# Shaping a nanobody against a Lentisphaera CoA-binding domain protein

A protein surface that mixes hydrocarbon with charge asks two things of a binder: to cover the greasy parts, and to avoid burying polar groups without partners. The site on this CoA-binding domain-containing protein from Lentisphaera posed that problem, with leucine, valine and proline lying among arginine, lysine and glutamates. The binder was a 118-residue nanobody. Every structure and binding effect described here was predicted by computation, not measured.

Target sequence: MKTTLIIGATPRPSSYANKAMLELEEHGHKTLLYNPLGRAIDDRKIHTEIAQISEPVDTITLYVRPARLQPIVEELIALKPKRIIFNPGTEDADIMQSFKDSEIEALEACTLVMLRTGQY

Starting nanobody: EVQLVESGGGLVQPGGSLRLSCAASDYDLSDGIDGWYRQAPGKGREFVAAINPEGFTMYADSVKGRFTISRDNSKNTVYLQMNSLRAEDTAVYYCAAFPMDRRGLSYWGQGTQVTVSS

Backbone model:
Amino acid sequence: MKTTLIIGATPRPSSYANKAMLELEEHGHKTLLYNPLGRAIDDRKIHTEIAQISEPVDTITLYVRPARLQPIVEELIALKPKRIIFNPGTEDADIMQSFKDSEIEALEACTLVMLRTGQY
Amino acid sequence: EVQLVESGGGLVQPGGSLRLSCAASDYDLSDGIDGWYRQAPGKGREFVAAINPEGFTMYADSVKGRFTISRDNSKNTVYLQMNSLRAEDTAVYYCAAFPMDRRGLSYWGQGTQVTVSS
Repeated sequence: MKTTLIIGATPRPSSYANKAMLELEEHGHKTLLYNPLGRAIDDRKIHTEIAQISEPVDTITLYVRPARLQPIVEELIALKPKRIIFNPGTEDADIMQSFKDSEIEALEACTLVMLRTGQY
Repeated sequence: EVQLVESGGGLVQPGGSLRLSCAASDYDLSDGIDGWYRQAPGKGREFVAAINPEGFTMYADSVKGRFTISRDNSKNTVYLQMNSLRAEDTAVYYCAAFPMDRRGLSYWGQGTQVTVSS
């Protein structure tokens, strides 16, 4: 079980972030959901600020563009996850280096592919 | 009935190349995640490579830079180009498909043997 923080959680069923949330839960992983817009996803708790997260985080998975990520990079580093996953379209070399410099494994990967193929 | 049929396996010398093919019937490979796995004698099945509907690819560390997965949607076929083959690559290679619309469902081929030997 790997507690996973989803950056860019959304109620839209067609989004990869929503599909990843559901599949993570079906694989027995605890999900923590972050979106500054705070749109409801059924009965799930949505964090609108990273500071609201007080539980240990094993993995962060990213579903936001680099411009949306940049303002929260230091807060994410402060969570001290073991790894952070840059899903397609979220990659930025300088941002990824900031995580690597803090000894956080930074992966260019697709969370859904990792789950379906047994690589999570 | 969904069928995945692998072909292209064989005997090859170290450093050689092979191209595996997996043709699907009764299932559109572009509707999910497609992958290659392998199983050497006495070992568990091992992930090799995968491709998703948008064309994003992933590889096991042991094959990165040597193997390339691709899909031709017009032929409903997924490929594995294997270069710089090593003895450790000897295995039965299986094609797998994971439909995006059904979590937990997978389809598998019967496998094709790849043997890397002098």

Residues are numbered sequentially along each chain, not by an antibody scheme. At the start, the binder's CDR1 loop touched target V113 and R116, while CDR2 reached target Y16 and a patch including P88 and C110. CDR3 hydrogen-bonded to target R116 through its backbone and formed a salt bridge with target E26. Each step mutated the best design so far, called the reference, and was compared with it.

## 1. E54F and R102Y

With E54F and R102Y in place, the binder was predicted to bind far worse. In the reference, E54 in CDR2 lay against target Y16 and hydrogen-bonded to it, while R102 in CDR3 only grazed target R116. Phenylalanine cannot make that side-chain hydrogen bond, which may have mattered. However, the variant could not be placed reliably on the target, and neither mutation could be blamed individually.

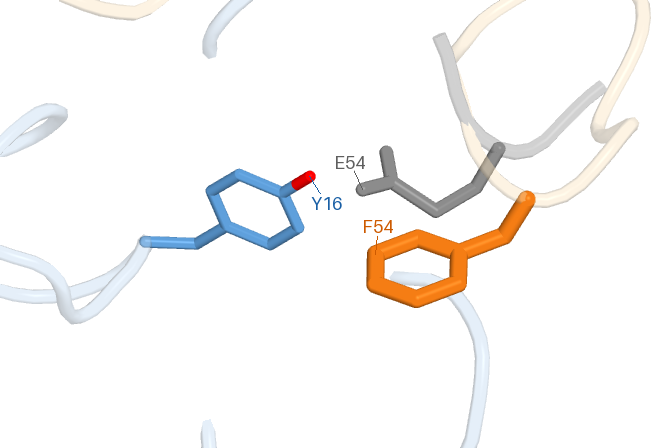
E54F near target Y16, with the old side chain in gray, the new one in orange and target residues in blue. Only one of the repeated predictions is pictured each time, with dashes for its possible hydrogen bonds; the description keeps to bonds found in a majority of the models.

## 2. I33K

Carrying I33K, the binder was expected to bind much less readily. I33 in CDR1 had rested against target V113 and R116, and the lysine variant had no dependable binding geometry. A likely reason was that lysine brought a positive charge beside both a hydrophobic valine and a positive arginine.

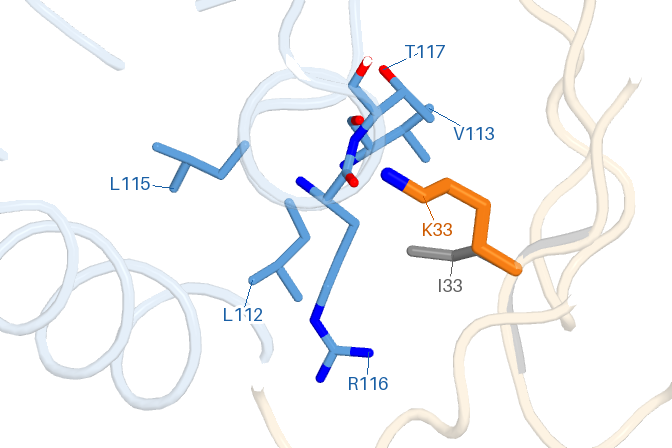
I33K laid onto the earlier design's pose, with target L112, V113, L115, R116 and T117.

## 3. A50M

When it came to A50M, predicted binding got better. The small A50 in CDR2 had brushed target V113 and T117, whereas methionine brushed target P88 and C110, and the whole binder shifted. Binder M58 gained contacts with target N87, P88 and E108. In exchange, binder I33 left target R116, and framework residues Y37 and F47 lost their respective hydrogen bond and packing with target T117.

Since the methionine itself made only light contact, its benefit probably came through the new seating. A50M was carried forward.

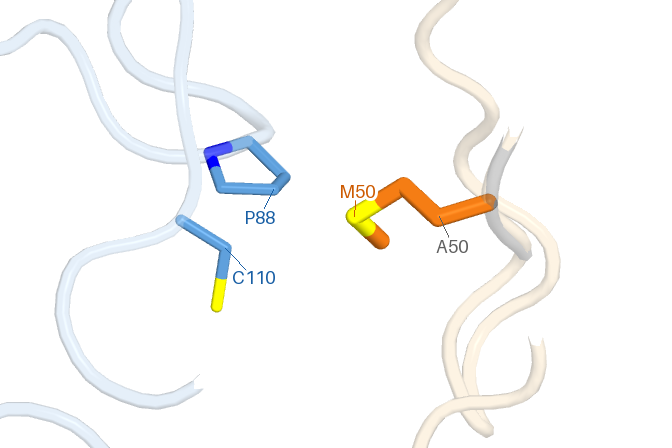
A50M beside target P88 and C110, with the old binder laid onto the new pose.

## 4. F98I and L105E

Following F98I and L105E, both in CDR3, the modelled complex was less stable. Binder F98 had spanned target V113, R116 and T117, but isoleucine reached only R116. Binder position 105 kept its backbone hydrogen bond to target R116. The reduced coverage offered a plausible explanation, although the glutamate could also have contributed.

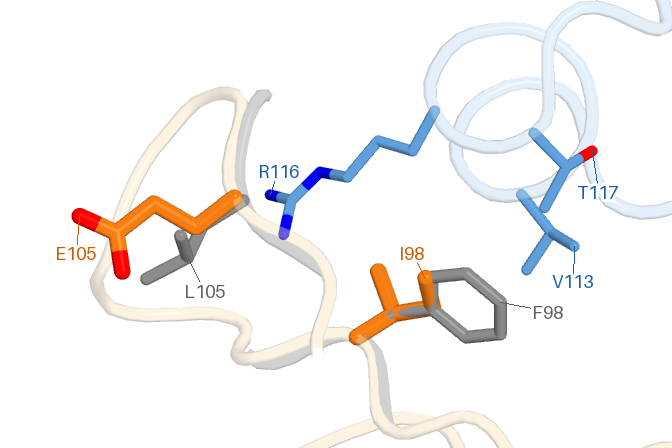
F98I and L105E with target V113, R116 and T117.

## 5. F98Y and R103M

For F98Y with R103M, predicted affinity fell far below that of the reference. Tyrosine kept the contacts of binder F98. R103 in CDR3 had lain along target L22, E23 and E26, forming a salt bridge with E26, while methionine touched only E23.

Elsewhere, binder M50 gained contact with target P88 and binder N52 with target Y16, but framework W108 lost target T117. The losses at position 103 were the most visible change, yet this pair could not separate their cost from that of the tyrosine.

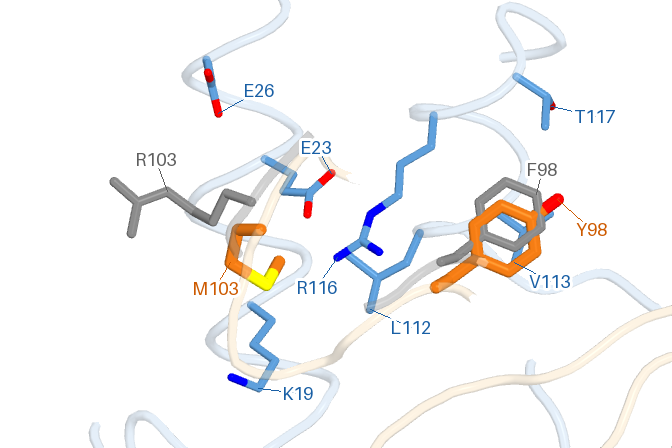
R103M and F98Y among target K19, E23, E26, L112, V113, R116 and T117.

## 6. P99F

With P99F in place, the binder was predicted to bind far worse. This CDR3 position kept its backbone hydrogen bond to target R116, but its neighbors suffered. Binder M100 lost contact with target L112, and binder R102 and G104 lost backbone hydrogen bonds to target R116 and E23, respectively. Proline restricts backbone rotation, so it may have been holding the loop in a shape that served those residues.

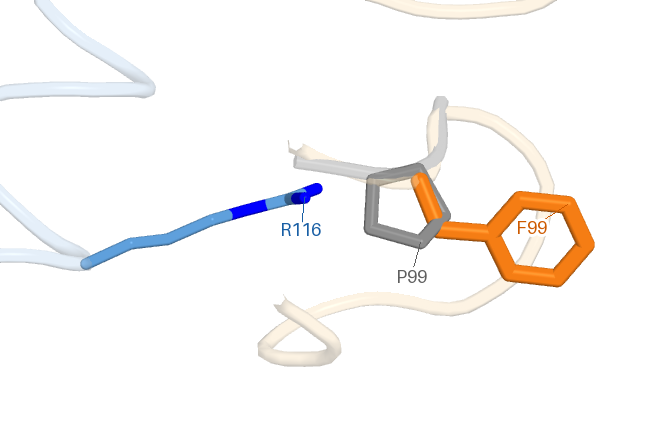
P99F beside target R116.

## 7. P99I and G104D

Bearing P99I and G104D, the binder was expected to bind much less readily. Position 99 again kept its backbone bond to target R116. G104, also in CDR3, had hydrogen-bonded through its backbone to target E23, whereas aspartate merely skimmed target R116. Binder R102 also lost its backbone bond to that arginine.

Removing the proline, losing glycine's conformational freedom or bringing an acid near target E23 could each have disturbed the loop.

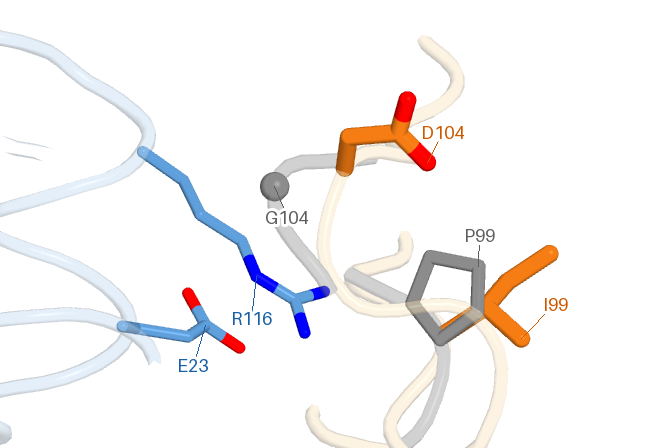
G104D and P99I with target E23 and R116.

## 8. N52D

As for N52D, predicted binding got far worse. N52 in CDR2 had made only faint contact with target Y16 and P88, yet the variant yielded no trustworthy pose. Aspartate is nearly the same shape as asparagine, but it carries a charge and lacks the amide's hydrogen-bond donor. Either difference might have mattered, though the sparse contacts did not explain so large an effect.

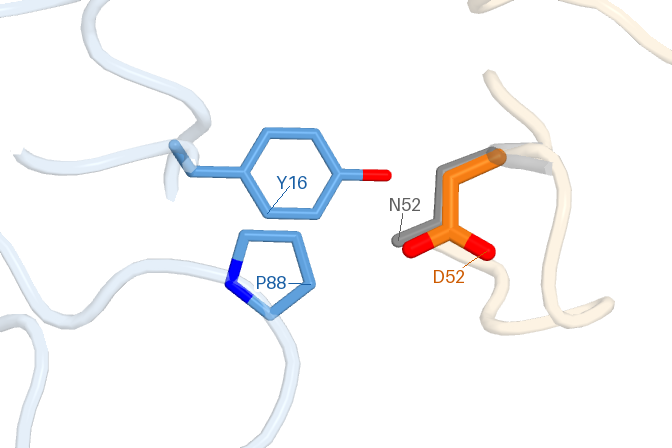
N52D laid onto the earlier design's pose, near target Y16 and P88.

## 9. F98V and L105H

Following F98V and L105H, the computed complex was less stable. Valine kept target V113 and R116 but missed T117, and histidine preserved the backbone bond to target R116. Binder R103 also lost contact with target L22. As in step 4, a smaller residue at 98 covered less of the helix, but the accompanying mutation left the cause uncertain.

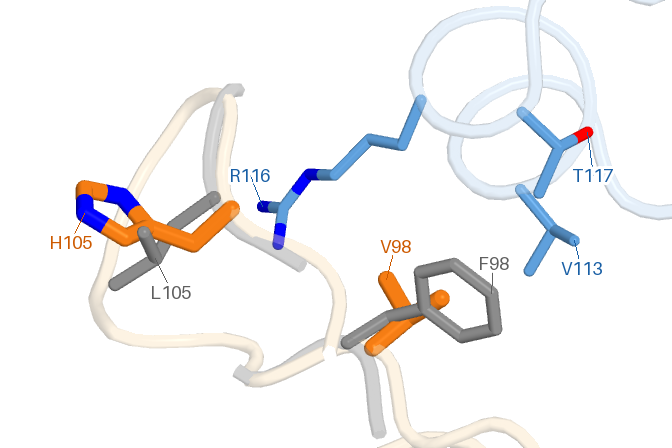
F98V and L105H with target V113, R116 and T117.

## 10. L105S

For L105S, predicted affinity improved over the reference. Serine kept leucine's backbone hydrogen bond to target R116, while binder R102 lost its own bond to that residue, so the contacts did not explain the gain. Because position 105 engaged the target through its backbone, a small polar side chain may simply have been easier to accommodate. L105S joined A50M in the reference.

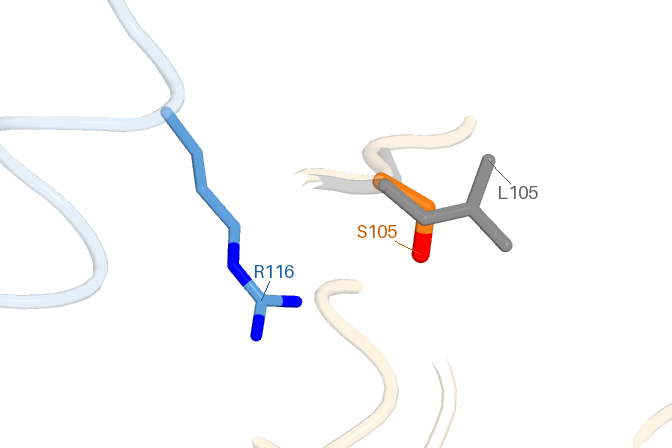
L105S beside target R116.

## 11. F98M

With F98M in place, the binder was predicted to bind worse. Methionine reached the same target residues as phenylalanine: V113, R116 and T117. The difference presumably lay in the quality of the fit, since a flat, rigid ring can cover a surface with less loss of freedom than a flexible chain.

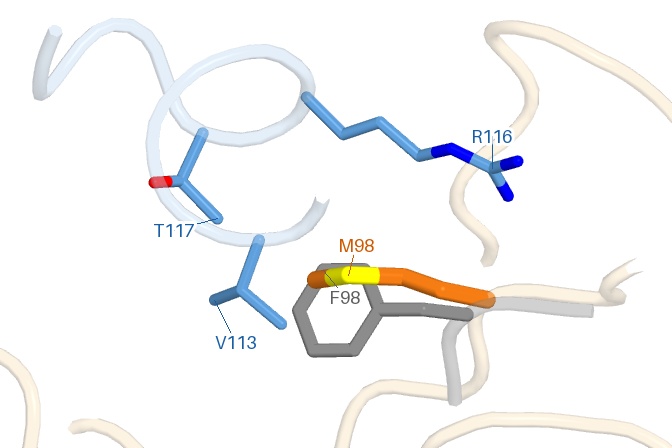
F98M against target V113, R116 and T117.

## 12. M50W

Carrying M50W, the binder was expected to bind less readily. In the current reference, binder M50 rested on target C110, and tryptophan added contact with target P88. However, binder M58 lost target N87 and E91, and framework K64 lost its salt bridge with target E108. The bulky ring seemed to gain local contact at its neighbors' expense.

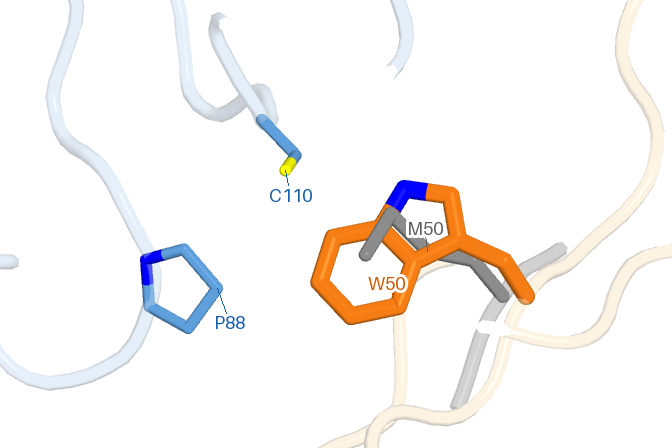
M50W beside target P88 and C110.

## 13. I33V

When it came to I33V, predicted binding stayed about where it was. Both side chains touched target V113, which suggested that isoleucine's extra carbon added little and that a branched hydrophobic residue sufficed. The reference kept I33.

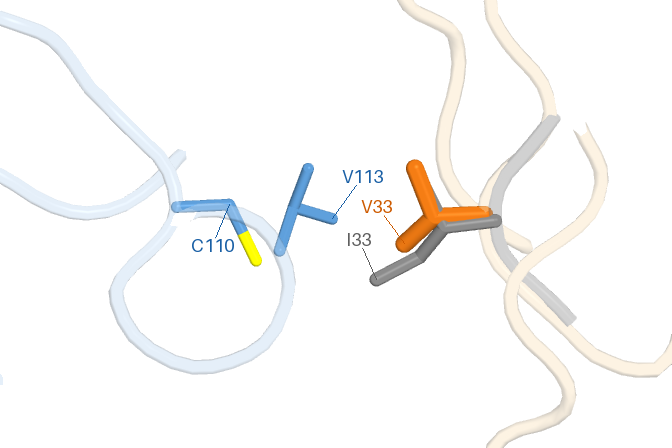
I33V near target C110 and V113.

## 14. F56Q and R103F

Following F56Q and R103F, the modelled complex was more stable. In CDR2, F56 had touched target P88 and G89, while glutamine retained only P88. In CDR3, phenylalanine gave up the salt bridge with target E26 but still lay along target L22, E23 and E26.

The salt bridge was therefore dispensable in this combination. Exposed ion pairs often contribute little, and a ring may have suited the leucine and the glutamates' hydrocarbon portions. Neither mutation was tested alone, so they shared the credit, and both were carried forward.

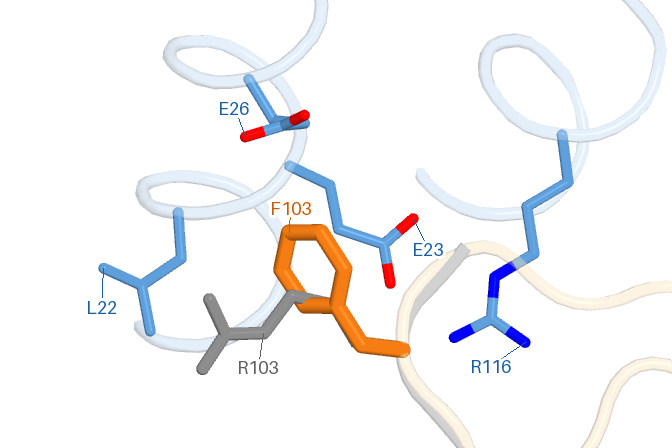
R103F with target L22, E23, E26 and R116.

## 15. F98W and S105P

For F98W with S105P, predicted affinity dropped far below that of the reference. Binder F98 had covered target V113, R116 and T117, and binder S105 had made a backbone bond to target R116. The variant had no credible pose. Tryptophan may have been too large, or proline, which lacks a backbone NH, may have disrupted the loop.

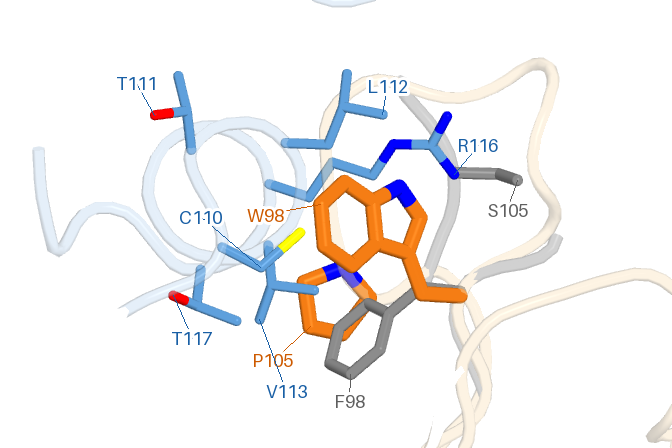
F98W and S105P laid onto the earlier design's pose, with target C110, T111, L112, V113, R116 and T117.

## 16. F98Y

With F98Y alone in place, the binder was predicted to bind far worse. Tyrosine still touched target V113, R116 and T117, so the contacts gave no explanation. Its added hydroxyl may have been crowded or buried without a partner. This result suggested that F98Y could account for much of the loss in step 5, although the reference had since changed.

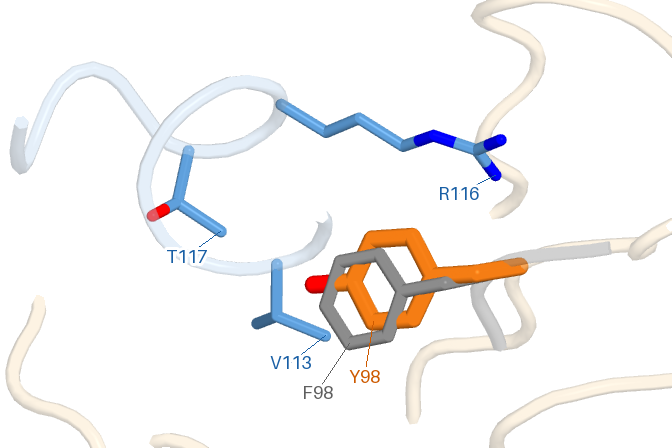
F98Y against target V113, R116 and T117.

## What the target wanted

The best design came from step 14 and carried A50M, F56Q, R103F and L105S. It had a confidently modelled interface and was predicted to bind far better than the starting nanobody.

Final nanobody: EVQLVESGGGLVQPGGSLRLSCAASDYDLSDGIDGWYRQAPGKGREFVAMINPEGQTMYADSVKGRFTISRDNSKNTVYLQMNSLRAEDTAVYYCAAFPMDRFGSSYWGQGTQVTVSS

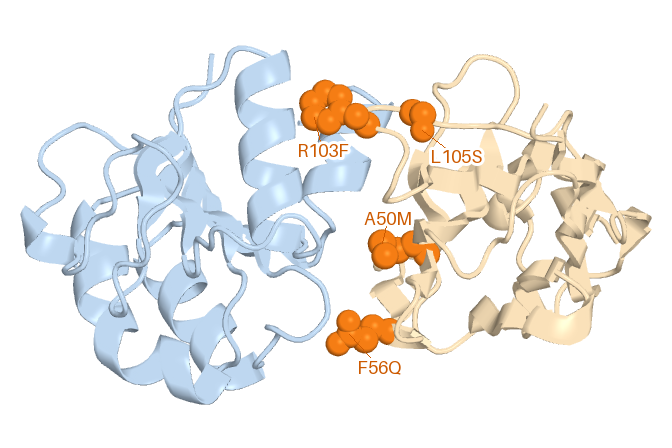
The whole final complex, with the target in pale blue, the binder in pale orange and side chains that differ from the start as orange spheres.

The predictions favored hydrophobic cover for the target helix bearing V113, R116 and T117. Binder position 98 did best as phenylalanine, and position 33 accepted isoleucine or valine. CDR3 also held the target through backbone hydrogen bonds, from P99 and S105 to target R116, from M100 to target K19 and from G104 to target E23. Here the models favored keeping the proline and glycine, with a small serine at 105. Phenylalanine at 103, paired with glutamine at 56, served without a salt bridge to target E26.

On the CDR2 side, the predictions favored methionine at 50 against target C110, in a pose that let binder M58 spread over the target's P88 region and binder K64 pair with target E108. Binder E54 retained its hydrogen bond to target Y16. The changes to avoid, by these predictions, were a lysine at 33, an aspartate at 52, a ring as bulky as tryptophan at 50, and replacement of P99 or F98, the latter even by so close a relative as tyrosine.